User: The target is the SAV-6107-like HEPN domain-containing protein from Actinomycetes.

Target sequence: MSAAPSHPYPATPSPPLRPRRHVPPSATVMELLDRAQASLLYASQADQVGERYVLAHLAGLRAAAAVLAARTTPARSSRPRSVWEVLPTLAPELTEWAVFFAASARQRAAVERGDRVLPAREADDLVRQAEAFIEVVQDALGVPRTFVRPDYLAPVTPLARHAGR

Starting minibinder: SPPDDAPDDFFDFLRSVLAFIRRNPGARENDAALRSFGRSLGADEDDIDFAIDFVRGFKSPEEGEEFISRFIRRR

Modelled complex:
């Protein structure tokens, strides 16, 4: 029960939303962030612990994809082999998050192979950390958090707002 | 320099996935085909999941290939 693999969160206070408007996020960036939020929602609703963990990890992956879609790298000085090696080259402020999700990726692989059964607390912790990561990414990209709810690309469109068939 | 067909970094892997979709347009909506292709290149599951979501964000594989070229230095 101890504070085992506590992942350092950079605890970012939530300042006023913007400081920047250099380039608005593209449709691709917004779609990826919507999918990240949808995966987070599905993770929070999943009854199976392994599924919850995998969906929370996927939410992190989708937020990282939004960073790659939004950030331009003028030149590569190395040849990263994985998305979690790419992320710090585009967003050095996310380096600790990249390390965290790289470790999570190894555990995810074991869970999907059936080689590991997780305590529910580890899946619940990843859900909270993926939520925090999405918020940090939204702040880094200048994306308002409250304006994306109805535009989720999740498959559950009618349930979100209007139950009227 | 890497061999012609094997991706040796993450952006080369993404480009290979886009080229696969260009050659096989139905694969864009076929998760199993994309996963099988990614595994045949040695990619792990995070990179495959990333690639599936990322490449579907473009209107066409050609648009995606053009975007990815911004990350590849000749060399």
């Amino acid at each position: 029960m101890s504070a085992a693999p506590s992942h350092p969160y950079p605890a970012t206070p939530s300042p006023p939303l913007r400081p920047r408007r250099h380039v608005p996020p593209s449709a691709t960036v917004m779609e990826l962030l919507d999918r990240a939020q949808a995966s987070l929602l599905y993770a929070s609703q999943a009854d199976q612990v392994g599924e919850r963990y995998v969906l929370a990890h996927l939410a992190g992956l989708r937020a990282a994809a939004a960073v790659l879609a939004a950030r331009t790298t003028p030149a590569r000085s190395s040849r990263p082999r994985s998305v979690w090696e790419v992320l710090p080259t585009l967003a050095p402020e996310l380096t600790e998050w990249a390390v965290f999700f790289a470790a999570s990726a190894r555990q995810r692989a074991a869970v999907e192979r059936g080689d590991r059964v997780l305590p529910a607390r580890e899946a619940d912790d990843l859900v909270r950390q993926a939520e925090a990561f999405i918020e940090v990414v939204q702040d880094a990209l200048g994306v308002p958090r409250t304006f994306v709810r109805p535009d989720y690309l999740a498959p559950v469109t009618p349930l979100a707002r209007h139950a009227g068939r | 320099s890497p061999p012609d067909d094997a991706p040796d970094d993450f952006f080369d892997f993404l480009r290979s996935v886009l080229a696969f979709i260009r050659r096989n347009p139905g694969a864009r909506e076929n998760d199993a085909a994309l996963r099988s292709f990614g595994r045949s290149l040695g990619a792990d599951e995070d990179d495959i999941d990333f690639a599936i979501d990322f490449v579907r964000g473009f209107k066409s594989p050609e648009e995606g290939e053009e975007f990815i070229s911004r990350f590849i230095r000749r060399r």

Expert: Nothing here is measured in a lab; every structure and every outcome is a computational prediction.

User: What does the binder mutation R74A do?

Expert: It outperforms the starting design in silico and becomes the incumbent. Arg74, in binder helix 5, has no stable partner, whereas alanine rests against target Pro74. A small nonpolar group plausibly suits that ring, though binder Asp8 loses its salt bridge to target Arg79.

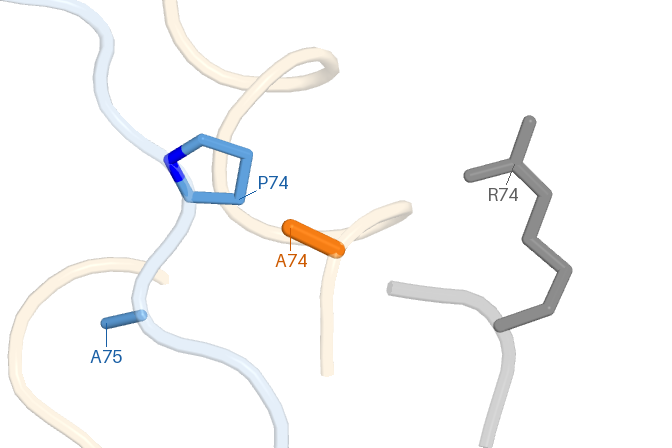
R74A near target Pro74 and Ala75, with the old binder overlaid on the new pose, old side chain gray, new orange and target residues blue. The close-ups each come from a single predicted structure, whose polar contacts are dashed; the text follows the consensus of the predictions, so the two can differ.

User: And D46T?

Expert: This mutant greatly underperforms the incumbent in silico. Asp46, in binder helix 4, hydrogen-bonds to target His57 and Trp84, lies against His57 and Ala105, and forms a salt bridge with Arg108. With threonine, the binder cannot be placed reliably, probably because a neutral, branched residue cannot sustain the carboxylate's network.

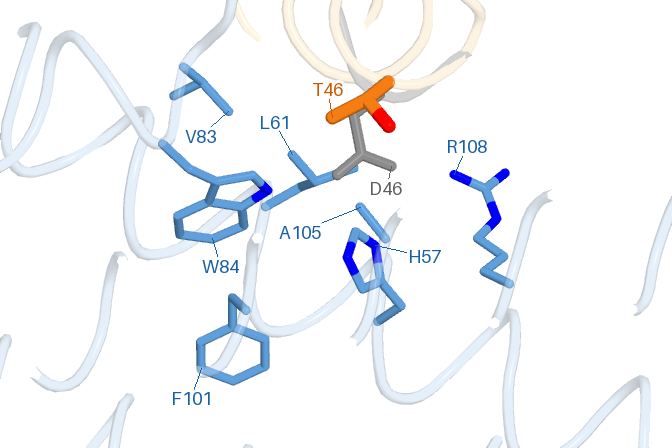
D46T among target His57, Trp84, Ala105 and Arg108.

User: How does R75M fare?

Expert: It underperforms in silico. The binder's terminal Arg75 lies against target Arg79 despite their shared positive charge, while methionine only grazes target Pro74 and Ala75. Arginines can stack, so the contact may be worth more than the repulsion costs.

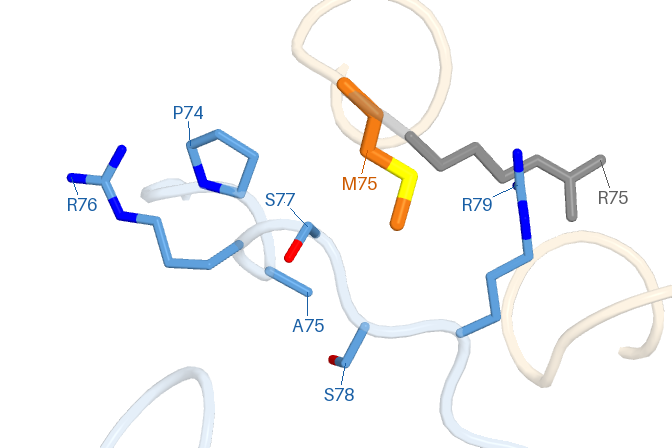
R75M beside the target stretch from Pro74 to Arg79.

User: What about R75S?

Expert: Serine also underperforms in silico. It has no lasting target contact, although binder Asp8 gains a backbone hydrogen bond to target Arg81. Losing the contact with target Arg79 is again a likely cause.

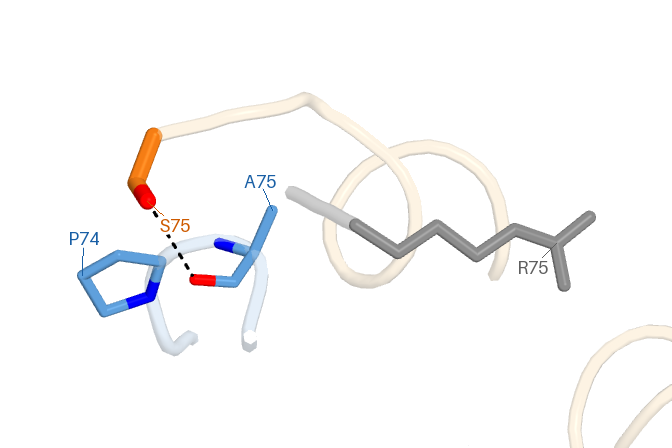
R75S near target Pro74 and Ala75, with the old binder overlaid on the new pose.

User: What happens with D46H and F50L together?

Expert: The pair underperforms by a wide margin in silico. In the incumbent, Asp46 holds its polar network, and Phe50, also in helix 4, sits against target Leu61, Ala65, Leu68 and Val83. The mutant has no dependable docking position. Histidine removes the negative charge and leucine offers less nonpolar surface, but their effects cannot be separated.

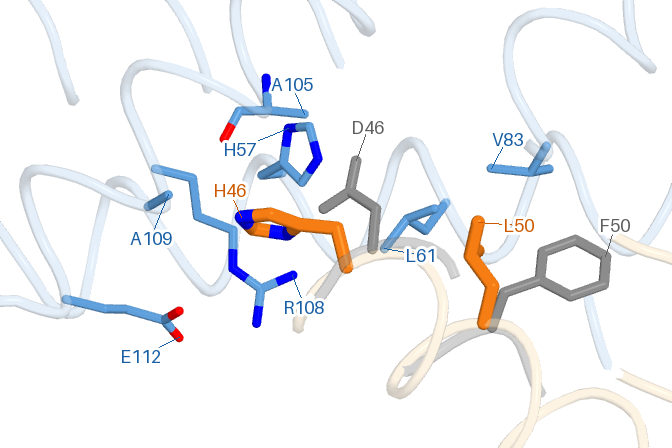
D46H and F50L overlaid on the earlier pose, near target His57, Leu61, Val83 and Arg108.

User: And D46I with R75Y?

Expert: In silico, this mutant heavily underperforms. It replaces both the networked Asp46 and the arginine touching target Arg79, and no trustworthy arrangement emerges. Isoleucine's side chain cannot hydrogen-bond, which fits the D46T result, though tyrosine may contribute too.

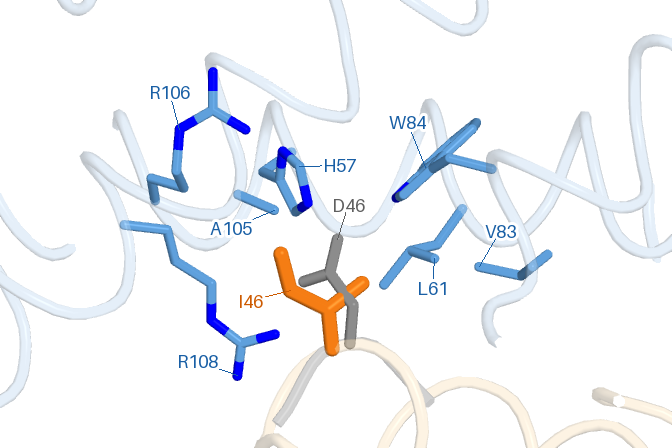
D46I overlaid on the earlier pose, near target His57, Trp84 and Arg108.

User: What does E45D do?

Expert: It roughly ties with the incumbent in silico and is not kept. Either acid at this helix 4 position sits near target Glu112, so the like charges stay close. Binder Asp53 gains a backbone hydrogen bond to target Arg35 and packing against Arg62, without evident benefit.

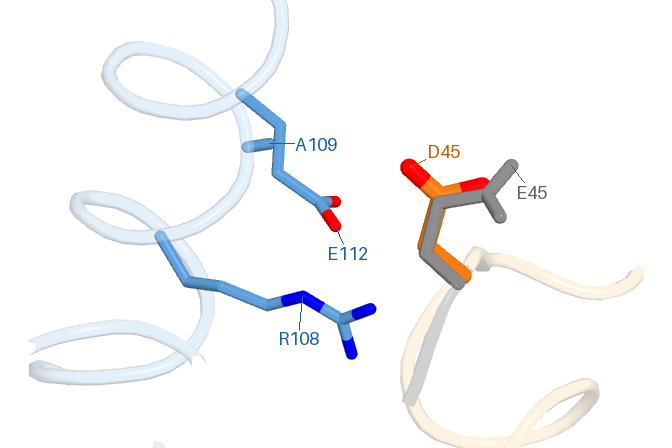
E45D near target Arg108, Ala109 and Glu112.

User: How about A6I plus R75S?

Expert: The combination underperforms in silico. Binder loop position 6 makes no persistent contact as either residue, and Ser75 gives up target Arg79. Binder Asp8 and Asp12 gain salt bridges to that arginine, yet the outcome resembles R75S alone.

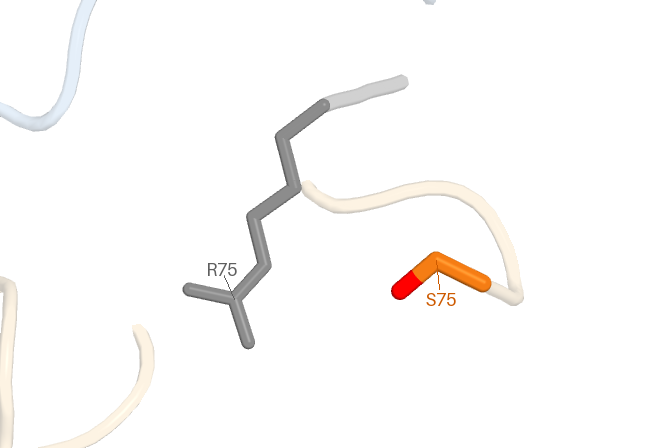
R75S with the old binder overlaid on the new pose and no target residue close enough to draw.

User: And R70S?

Expert: R70S underperforms in silico. Neither arginine nor serine at this helix 5 position holds a steady contact with the target, so the contacts do not explain the result.

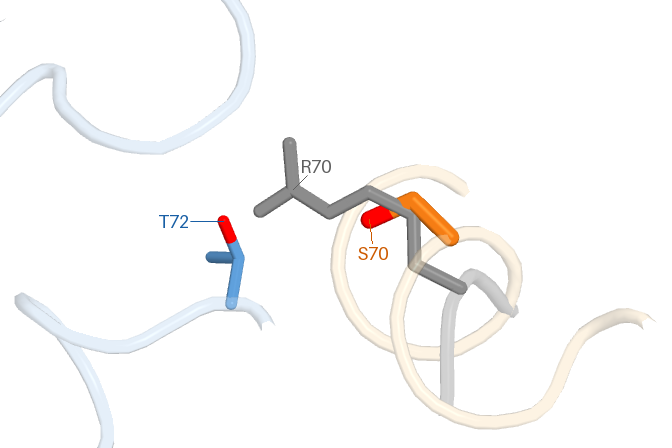
R70S near target Thr72.

User: What comes of F11Y?

Expert: It outperforms the incumbent in silico and is carried forward with R74A. Phe11, in binder helix 1, touches target Leu68 and Val86; tyrosine keeps Val86 and trades Leu68 for Pro80. Elsewhere, binder Phe50 gains target Ala64, binder Asp53 settles against target Arg62, and binder Gly57 makes a backbone hydrogen bond to target Thr28. Keeping the ring while adding a hydroxyl may seat the whole binder better.

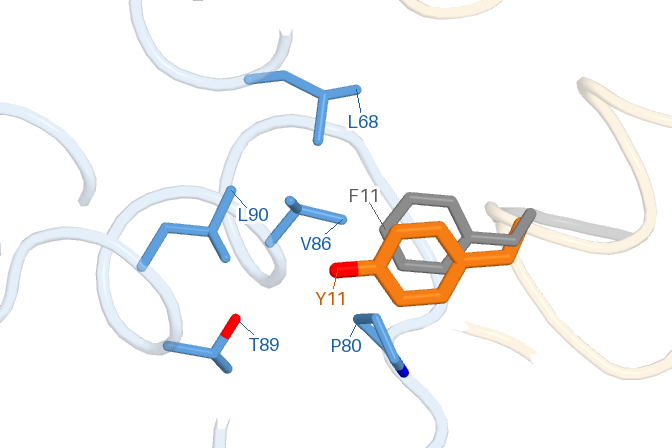
F11Y among target Leu68, Pro80 and Val86.

User: What about L14V with R75K?

Expert: Together they fall far behind, underperforming the new incumbent in silico. Leu14, in binder helix 1, brushes target Leu68, and binder Arg75 meets target Arg79; neither replacement keeps a stable contact. The binder shifts, and its Asp46, Phe50 and Phe71 lose target Ala105, Ala64 and Leu68, respectively. Neither mutation can be blamed alone.

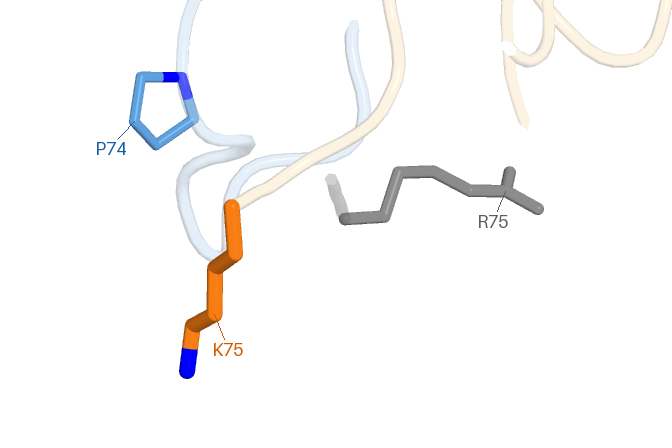
R75K near target Pro74, with the old binder overlaid on the new pose.

User: And D9R with A74S?

Expert: This mutant strongly underperforms in silico. Binder loop residue Asp9 rests against target Arg79, whereas arginine merely skims Pro80 and Arg81. Binder Ser74 only brushes target Pro74 and Arg76. Despite new contacts from binder Ala6 and Phe10, its Phe50 and Phe71 lose target Ala64 and Leu68. Positive charge beside an arginine-rich loop could hurt, as could a polar group beside proline.

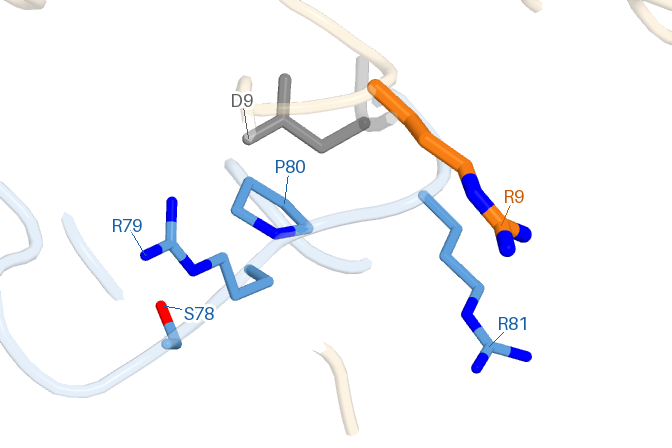
D9R beside target Ser78, Arg79, Pro80 and Arg81.

User: How do D53A and G57A fare together?

Expert: They outperform the incumbent in silico, and both are kept. In binder helix 4, Ala53 gives up salt bridges to target Arg35 and Arg62, only grazing Leu32 and Arg62. Binder Ala57 retains the backbone hydrogen bond to target Thr28 and adds packing against Thr28 and Leu32. Binder Phe58 and Phe71 gain target Thr28 and Thr73, respectively. Nonpolar contact and alanine's helix preference may outweigh the lost bridges, but neither mutation is tested alone.

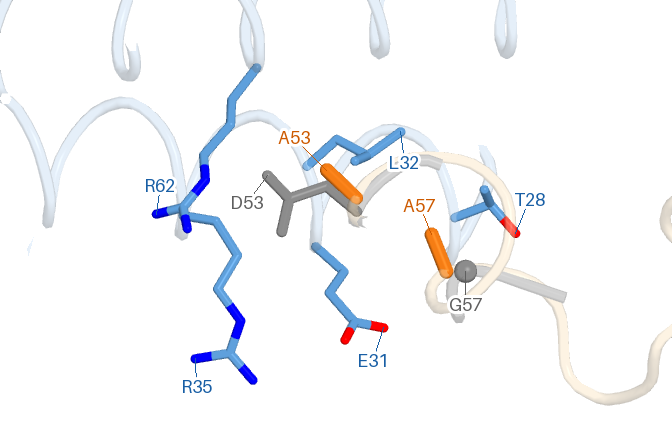
D53A and G57A near target Thr28, Leu32, Arg35 and Arg62.

User: What does F67M do?

Expert: It underperforms the updated incumbent by a large margin in silico. Phe67, in binder helix 5, covers target Leu68 and Ala69, while methionine reaches only Ala69. Binder Phe50, Phe54 and Ala57 also lose packing, suggesting that the rigid ring braces neighboring contacts.

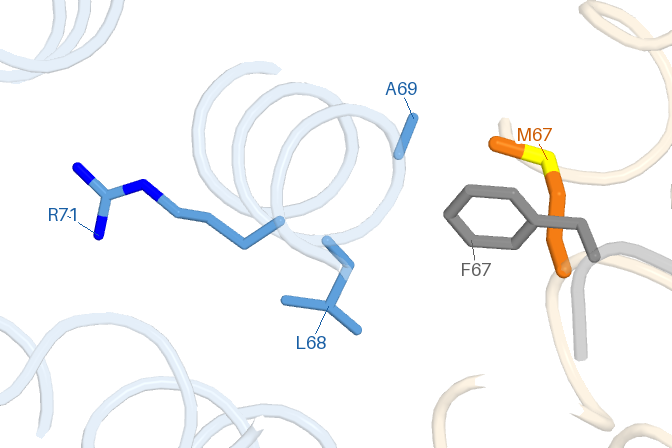
F67M near target Leu68, Ala69 and Arg71.

User: And D47L?

Expert: Leucine underperforms severely in silico. Asp47, in binder helix 4, lies against target Ser82 and hydrogen-bonds to the Val83 backbone. Leucine's side chain cannot form that bond and just skims target Arg81. Binder Phe10 gains target Leu68, but binder Asp9, Tyr11 and Phe50 lose contacts, so the bond probably helps align the interface.

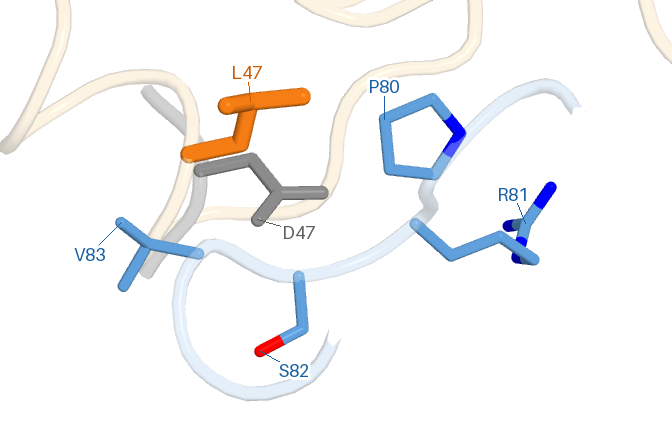
D47L beside target Pro80, Arg81, Ser82 and Val83.

User: What about D4L with F54L?

Expert: In silico, the pair greatly underperforms. Binder loop position 4 has no stable contact either way. Phe54, in helix 4, spans target Ala65, Leu68 and Ala69, whereas leucine scarcely reaches Leu32 and Ala65. Binder Ala57 and Phe71 lose packing, though its Phe50 gains target Leu61 and its Lys59 forms a salt bridge with target Glu31. The missing ring is the likelier cause, but it is not isolated.

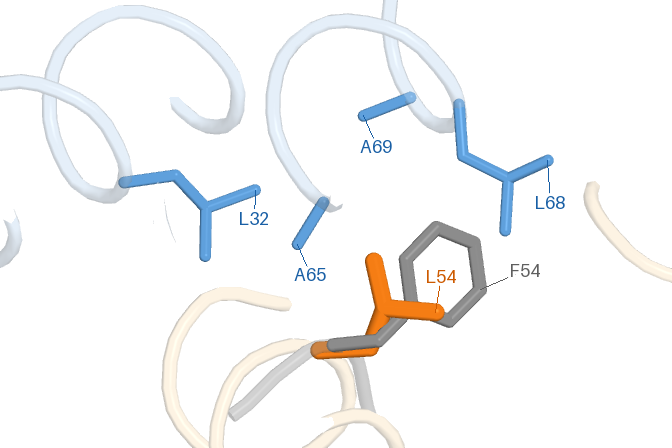
F54L among target Leu32, Ala65, Leu68 and Ala69.

User: Which design is best overall?

Expert: The incumbent carrying F11Y, D53A, G57A and R74A. It far outperforms the start in silico, and its interface is predicted with confidence.

Final sequence: SPPDDAPDDFYDFLRSVLAFIRRNPGARENDAALRSFGRSLGADEDDIDFAIAFVRAFKSPEEGEEFISRFIRAR

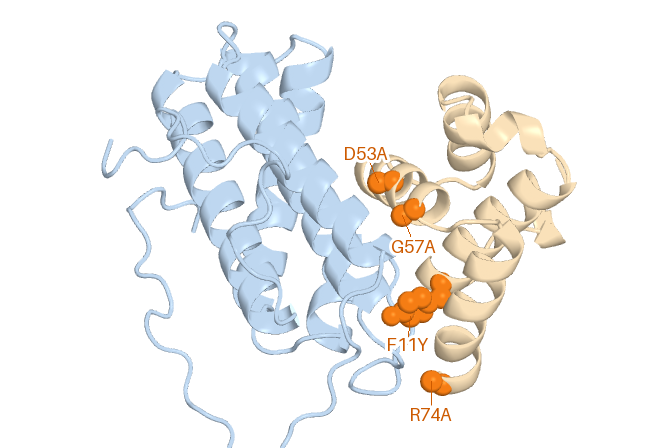
The whole final complex, with the target pale blue, the binder pale orange and side chains that differ from the start as orange spheres.

User: What does this target want from a binder?

Expert: The predictions favor aromatic packing flanked by well-placed acids. Binder Phe50, Phe54, Phe67 and Phe71 cover the nonpolar patch around target Leu68, while binder Phe10 and Tyr11 engage the region around target Pro80 and Val86. Aspartate is favored at binder position 46, facing target His57, Trp84 and Arg108, and at 47, facing the target's Val83 backbone. Binder Asp49 also pairs with target Arg108, and binder Asp8 and Asp9 with target Arg79.

At the binder's edges, the predictions prefer alanine at 74, alanines at 53 and 57 together, and arginine at 75 and, for unclear reasons, 70. They disfavor replacing Asp46 or Asp47 and swapping Phe67 for methionine. On the weaker evidence of paired mutations, they also argue against leucine at binder positions 50 or 54 and arginine at 9.